# Designing a minibinder against an NAD(P)-binding protein

The target is an NAD(P)-binding protein from leotiomyceta.

Target sequence: MGQQTRVAVVTGTNRGIGLAILRTLASGWAGPLVVYAASRSGTLPSGVSAQPHVKVLPARLSLRDPDSIEALASRVAKEQGVVDVLINNAGVYHYREGISDEERAETLETNHRGTLRMCQAFLPLMRRPGGRVVNVSSQAGRLRWFAPHLRPRFLAKDLTLDALDSLVREYDAAAARGDEVRLGWPAHAYSVSKAALNASTRILAKEHPGVLINCCCPGWVSTDLGAQAGPPPKTPEEGARIPLHLAFGDIGDVTGRYWANDSTADTGVGKVQQP

Starting binder sequence: DAKEIMRELIEILKTGNLTKEQKKEIFKILIELIDFYENSNPKKYHELSQKVLVRLFKHVPPFFNIGK

Predicted starting complex, target first:
Amino acid sequence: MGQQTRVAVVTGTNRGIGLAILRTLASGWAGPLVVYAASRSGTLPSGVSAQPHVKVLPARLSLRDPDSIEALASRVAKEQGVVDVLINNAGVYHYREGISDEERAETLETNHRGTLRMCQAFLPLMRRPGGRVVNVSSQAGRLRWFAPHLRPRFLAKDLTLDALDSLVREYDAAAARGDEVRLGWPAHAYSVSKAALNASTRILAKEHPGVLINCCCPGWVSTDLGAQAGPPPKTPEEGARIPLHLAFGDIGDVTGRYWANDSTADTGVGKVQQP
Amino acid sequence: DAKEIMRELIEILKTGNLTKEQKKEIFKILIELIDFYENSNPKKYHELSQKVLVRLFKHVPPFFNIGK
Repeated sequence: MGQQTRVAVVTGTNRGIGLAILRTLASGWAGPLVVYAASRSGTLPSGVSAQPHVKVLPARLSLRDPDSIEALASRVAKEQGVVDVLINNAGVYHYREGISDEERAETLETNHRGTLRMCQAFLPLMRRPGGRVVNVSSQAGRLRWFAPHLRPRFLAKDLTLDALDSLVREYDAAAARGDEVRLGWPAHAYSVSKAALNASTRILAKEHPGVLINCCCPGWVSTDLGAQAGPPPKTPEEGARIPLHLAFGDIGDVTGRYWANDSTADTGVGKVQQP
Repeated sequence: DAKEIMRELIEILKTGNLTKEQKKEIFKILIELIDFYENSNPKKYHELSQKVLVRLFKHVPPFFNIGK
């Protein structure tokens, strides 16, 4: 079998785990590969060294701008015709305990709705069979951070994307009143946005049986943001192992699942866990 | 439940190269969780778990900010 050129789209490639994913593919992928390195600036990050058979293309993308999402999908469709791998790593994270209404809206719109729009724009382009979508999530989005009465609503087998968005709007309204914790929601929108990402992953996987659609938590990873306490246990390259395994590794037919290592310090390729 | 959060906090203490201030914050959280566990008030569990979440966001942000 000759090697077919693989086509990958990776978001959030200007730093952190997204940059580590990009570098690993650029320098280490053995076969012919085209990687769209998407970021808000639309420029390639420094320090990316590509092998001759790997083509790294810059791409502009803002998850809050639906037109930029559609433009990227149209560009990739025109230039390549098909996508083998979509890695949704881009998102926002606000460090303050009390975030504003505007920051809450940005978090929900970017991490939940923007990532869903990326999936919806690219799924028609995904190779079937064999296409893969990887949504980078967080342990902050696990349902243990929700009160028990809310957990079945996120886990319902018949949950639709519309019903999921109604859950997120219910949280948003509660938080606007200051009632979110009393009503059983997490105290921070980031958790809700990542729980919604996990749920939408499961829903999309049911809707798109020719594509493997999974989410993951990379663990406790050192990034170039904030830092300066002691270093976390994992490098960005070690944090990239789970997303790369889901995108390119042998995962059989596993789809719609949340993947993590047993410990946030472990450097393995992850295994299926409860979200 | 409180046991799972305590296990994760102990794991953070064992695996992280934490500053003295980060260690102090995690120990404060552990003390609150131990006190909650010993006094068994399930109606307040969610509020306590969210204090834990917010303190982790504030004091150990890389723990949750995976890929940024």

All structures and effects here are computed by comparing predicted interfaces, and none is measured.

## K68H

Should K68H be adopted, the target is predicted to be held about as tightly. At the binder's tail, Lys68 touches target Gly91 and hydrogen-bonds to Gly91 and Thr223. Histidine bonds to target Arg15 instead, apparently an even trade. The starting design stays.

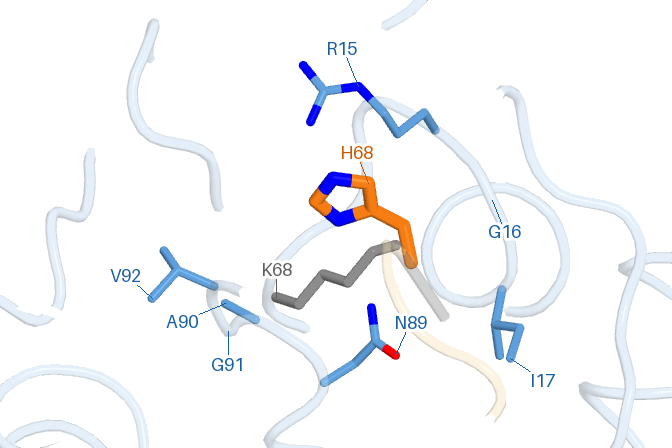
K68H is shown near target Arg15, Asn89 and Gly91, with the old side chain gray, the new one orange and target residues blue. In every panel, a dashed line is a polar contact in that particular model; some don't hold up in repeat predictions, and the text doesn't count them.

## I12V

Modelling places I12V level with the starting design. In the first helix, Ile12 has no consistent partner, whereas valine reaches target Trp220. Binder Phe57 meanwhile leaves target Tyr93, which may cancel any benefit. The swap is set aside.

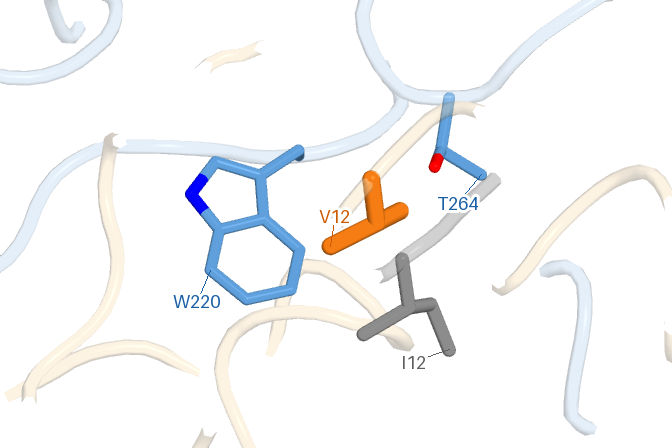
I12V is shown with target Trp220 and Thr264.

## K58I

With K58I, the binder is expected to bind more strongly. Both side chains lie against target Glu97 from the third helix, but lysine forms no salt bridge there, so a compact nonpolar group may serve better. The binder also repositions: its Ile5 meets target Trp145, and its Gly67 backbone bonds to target Tyr95. This becomes the best design so far.

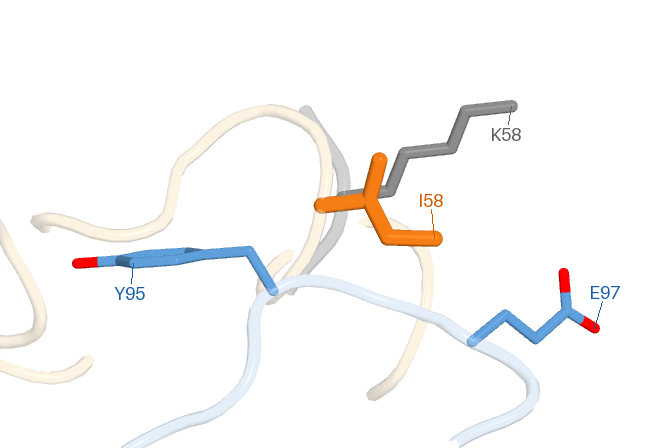
K58I is shown with target Tyr95 and Glu97.

## K20M

Should K20M be adopted, the predicted hold weakens. Lys20, in the second helix, has no lasting contact with the target, and methionine only grazes target Ala229. The contacts do not explain the loss, and lysine stays.

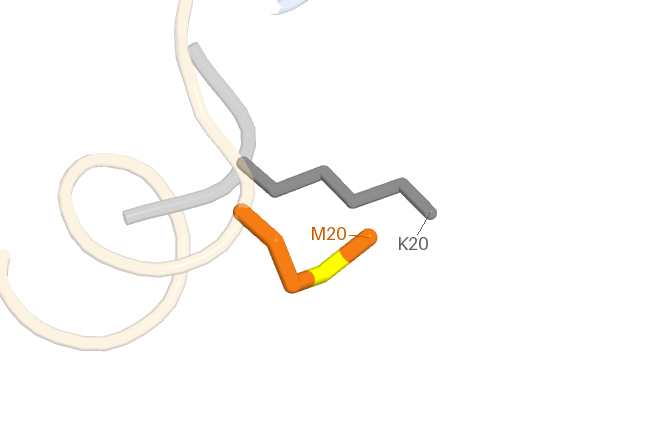
K20M is shown with no target residue near enough to draw.

## F64L

The prediction for F64L falls below the best design so far. In the binder's final loop, Phe64 rests against target Gln139, Ala140 and Trp145, while its backbone bonds to target Ser138. With leucine, the complex cannot be modelled reliably, so the cause is uncertain. Phenylalanine stays.

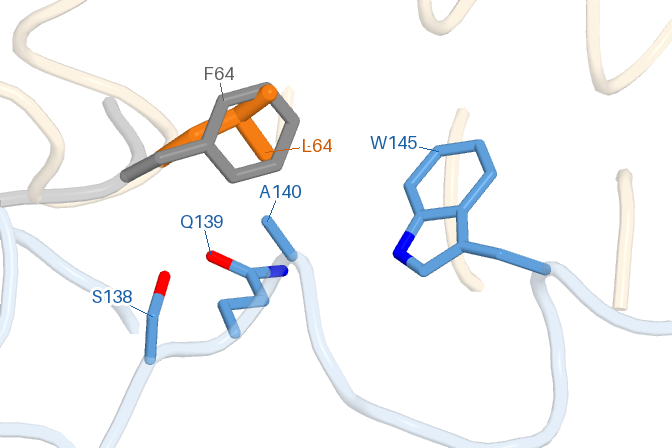
F64L is shown with target Ser138, Gln139, Ala140 and Trp145.

## T15R, N65G and K68H

With T15R, N65G and K68H together, the binder is predicted to bind more strongly. In the first helix, Arg15 keeps threonine's contact with target Ala265 and adds a salt bridge to target Asp266. In the final loop, Asn65 lies against target Pro218, whereas glycine only brushes that region. His68 lightly touches the target's Arg15, giving up the bond made by the lysine backbone.

The salt bridge is a plausible contributor, and K68H alone was neutral earlier, but no single swap can be credited. All three carry forward.

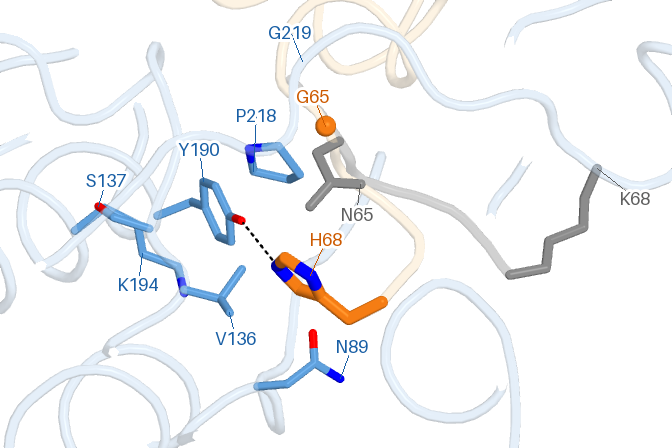
K68H and N65G are shown near target Asn89, Tyr190, Pro218 and Gly219, with the old binder overlaid on the new pose.

## L18N

Should L18N be adopted, the target is expected to be held far more weakly. Leu18, in the loop after the first helix, leans on target Trp220. Polar asparagine finds no stable partner, the binder moves, and its Glu8 loses a salt bridge to target Arg144. Nonpolar contact with the tryptophan probably steadies this side of the interface, and leucine stays.

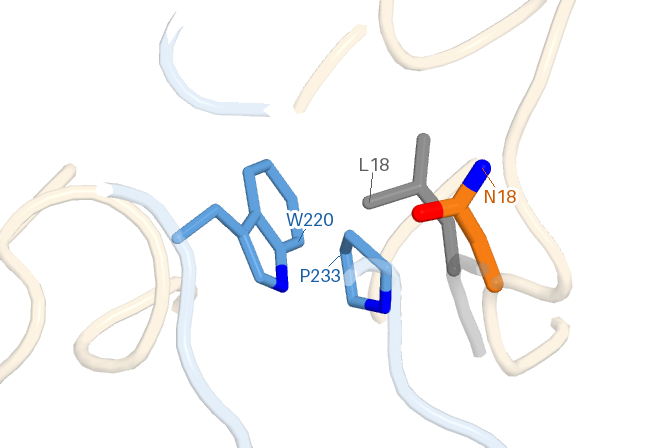
L18N is shown with target Trp220 and Pro233.

## L53W

Modelling puts L53W below the best design so far. Leu53, in the third helix, sits against target Trp145. Tryptophan keeps that contact, reaches target His188 and bonds to target Ser191. However, the binder shifts, separating its Phe57 from target Ala140 and its Val60 from target Trp220. The extra bulk seems to cost neighbors more than it earns, so leucine stays.

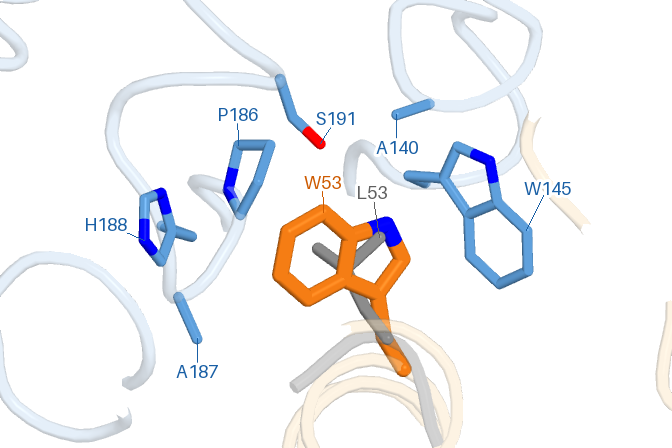
L53W is shown with target Trp145, His188 and Ser191.

## L53F

With L53F, the binder is predicted to bind less strongly. Phenylalanine touches target Trp145 as leucine does, but binder Phe57 again loses target Ala140, and binder Phe63 leaves target Trp220. Both aromatic swaps thus disturb the same neighbor, suggesting a space better sized for leucine, which is retained.

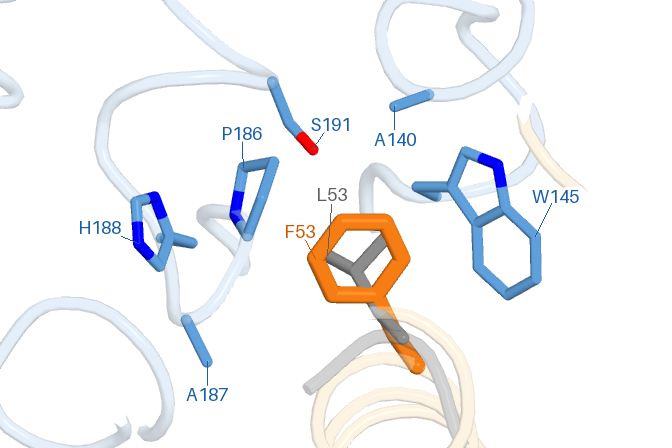
L53F is shown with target Ala140, Trp145 and His188.

## P62G

Should P62G be adopted, the computed hold tightens. In the final loop, Pro62 lies against target Trp220. Glycine gives up that contact, and binder Phe63 leaves target Gln139 and Trp220. In exchange, the backbones of Gly62 and Phe63 bond to target Thr264, and the Phe64 backbone pairs with that of target Gln139.

Proline restricts the chain and lacks an amide hydrogen, so glycine probably frees the loop to form these bonds. This becomes the best design so far, even though binder Glu11 now sits near the similarly charged target Asp266.

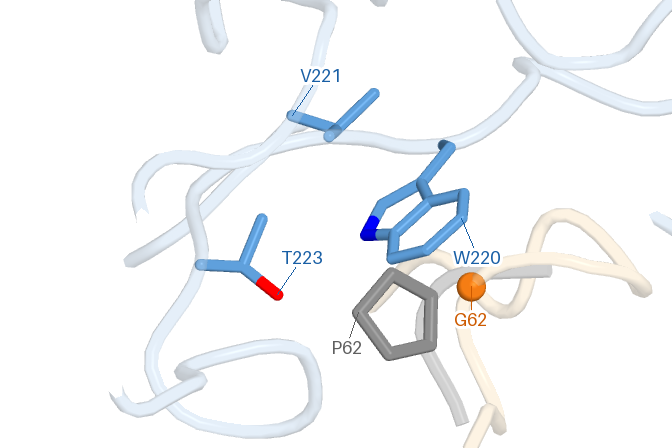
P62G is shown with target Trp220, Val221 and Thr223.

## F57D

The prediction for F57D lies far below the best design so far. From the third helix, Phe57 nestles against target Ala140, His188 and Tyr190. Aspartate replaces this with a hydrogen bond to target Tyr93, and the binder resettles, losing its first-helix contacts with target Arg144 and Trp145. A small charged group seems a poor substitute for a ring in this largely aromatic patch. Phenylalanine stays.

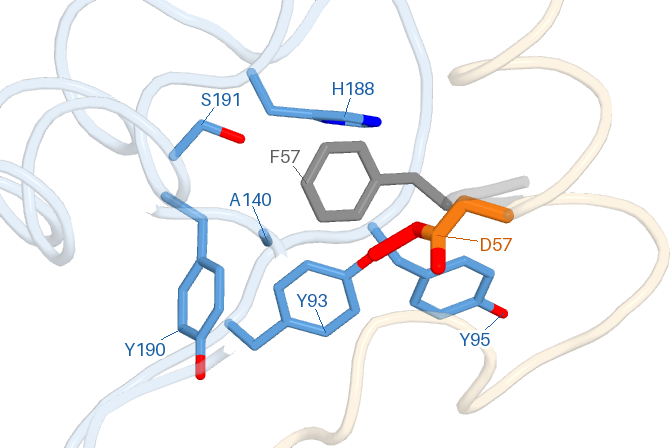
F57D is shown with target Tyr93, Ala140, His188 and Tyr190.

## I5V, V52A and G62P

With I5V, V52A and G62P together, the binder is expected to bind far less strongly. In the first helix, Val5 keeps isoleucine's contact with target Trp145 and adds target Arg144. In the third, shortening Val52 to alanine removes a contact with Trp145. Pro62 returns to target Trp220, and the loop's bonds to target Thr264 disappear.

Undoing P62G likely explains part of the drop, but the shares of the other swaps are unknown. None is kept.

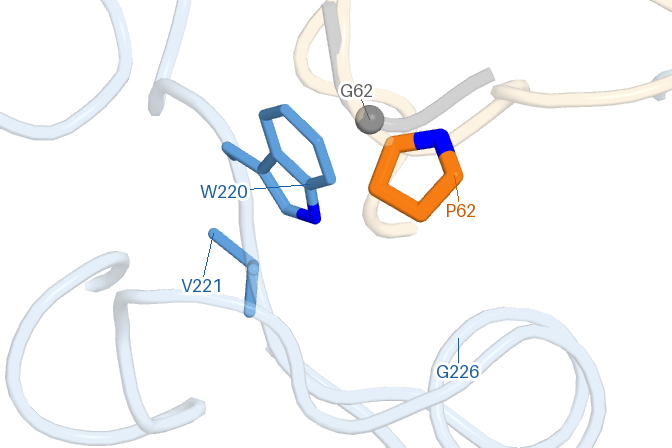
G62P is shown with target Trp220, Val221 and Gly226.

## F64L

Should F64L be adopted in the current design, the target is predicted to be held about as tightly. Leucine preserves phenylalanine's contacts with target Ala140 and Trp145 and its backbone bonds to Ser138 and Gln139. It adds a backbone bond to Ala140, while binder Gly62 loses its bond to target Thr264.

The same swap fared worse before residues 15, 62, 65 and 68 changed, so tolerance appears to depend on the rest of the binder. Phenylalanine stays.

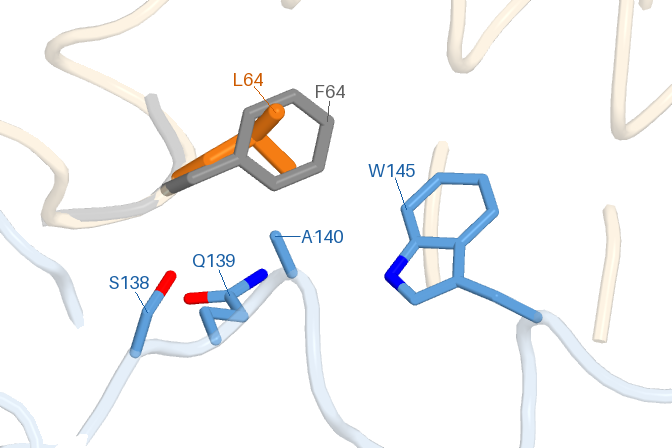
F64L is shown with target Ser138, Gln139, Ala140 and Trp145.

## V54H

Modelling places V54H below the best design so far. Valine and histidine both meet target Glu97 from the third helix, and the larger, more polar ring gains no bond there. Binder His68 also loses its bond to the backbone of target Gly91. These changes offer no clear cause, and valine stays.

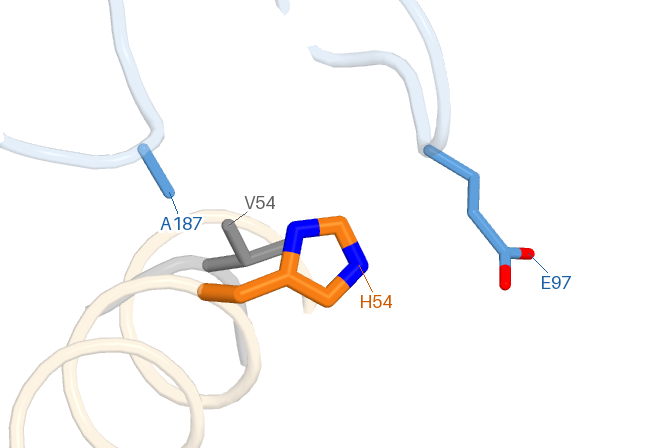
V54H is shown with target Glu97 and Ala187.

## I58V

With I58V, the binder is predicted to bind about as strongly. Ile58 now touches target Arg96 and Glu97, and the shorter valine reaches both. The bond from binder His68 to target Gly91 again disappears, this time without evident cost, so it may matter little. Isoleucine stays.

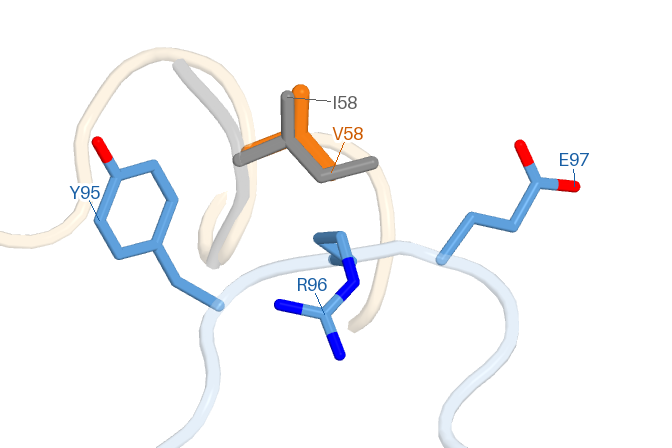
I58V is shown with target Tyr95, Arg96 and Glu97.

## F64Q

Should F64Q be adopted, the predicted hold becomes far weaker. Glutamine keeps the backbone bond to target Ser138 but abandons Gln139, Ala140 and Trp145 for Tyr93 and Tyr190. The binder rearranges, and its Ile5 and Glu8 lose target Trp145 and Arg144. Since leucine is tolerated in this design, the site probably needs nonpolar bulk more than a ring as such. Phenylalanine stays.

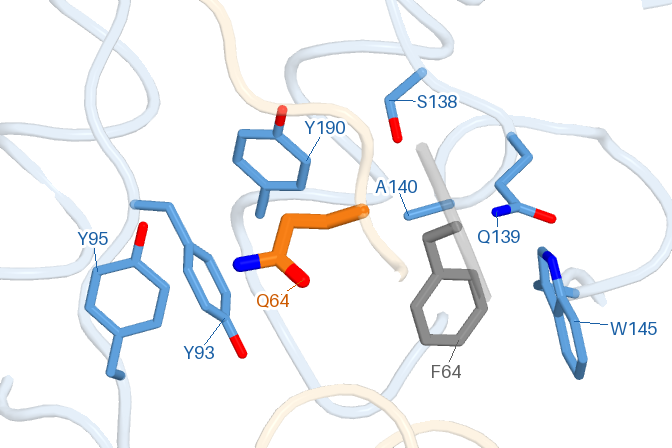
F64Q is shown with target Tyr93, Ser138, Ala140, Trp145 and Tyr190.

## I58L

The prediction for I58L is level with the best design so far. Leucine meets target Arg96 and Glu97 just as isoleucine does. Binder Glu11 is no longer close to target Asp266, without a net gain. Branched nonpolar residues appear interchangeable at position 58, and isoleucine stays.

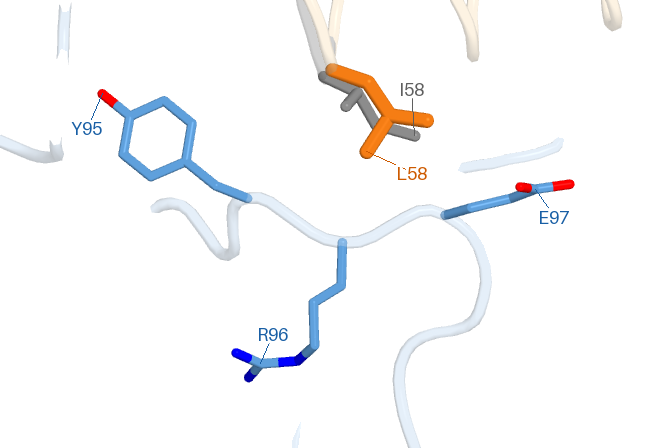
I58L is shown with target Tyr95, Arg96 and Glu97.

## What this target wants from a binder

The best design overall carries T15R, K58I, P62G, N65G and K68H. It is predicted to bind far more strongly than the starting design, and its interface is modelled with confidence.

Final binder sequence: DAKEIMRELIEILKRGNLTKEQKKEIFKILIELIDFYENSNPKKYHELSQKVLVRLFIHVPGFFGIGH

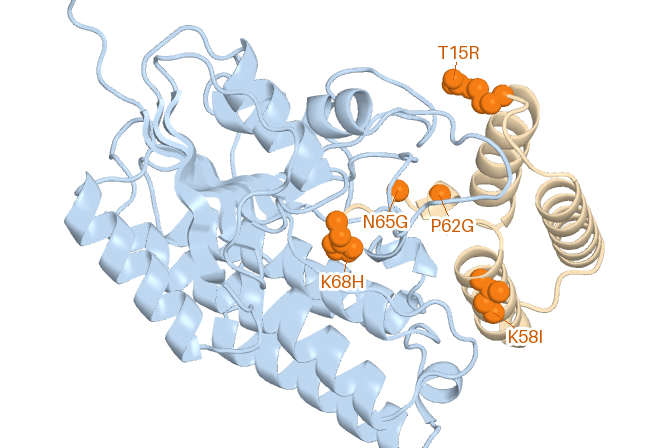
The final complex is shown with the target pale blue, the binder pale orange and the side chains that differ from the start as orange spheres.

The predictions favor nonpolar anchors: binder Leu18 against target Trp220, Phe57 against Ala140, His188 and Tyr190, and Phe64 against Ala140 and Trp145. Leucine can replace Phe64, though only in the later design. Target Trp145 also gathers binder Ile5, Val52 and Leu53.

Beside target Arg96 and Glu97, the predictions favor modest aliphatic side chains, with valine at binder position 54 and isoleucine, valine or leucine at 58. They favor glycine at 62, where the loop backbone bonds to target Thr264.

Binder Arg15 pairs with target Asp266, although its benefit is never separated from that of Gly65 and His68. Binder Asp1 and Glu8 form salt bridges with target Arg151 and Arg144, while binder His46 and Gln50 bond to the target backbone around residues 184 to 187. These four positions are not varied, so their importance is untested.

The predictions argue against aromatic rings at binder position 53, histidine at 54, methionine at 20 and proline at 62. Above all, they argue against polar or charged replacements for the anchors at 18, 57 and 64.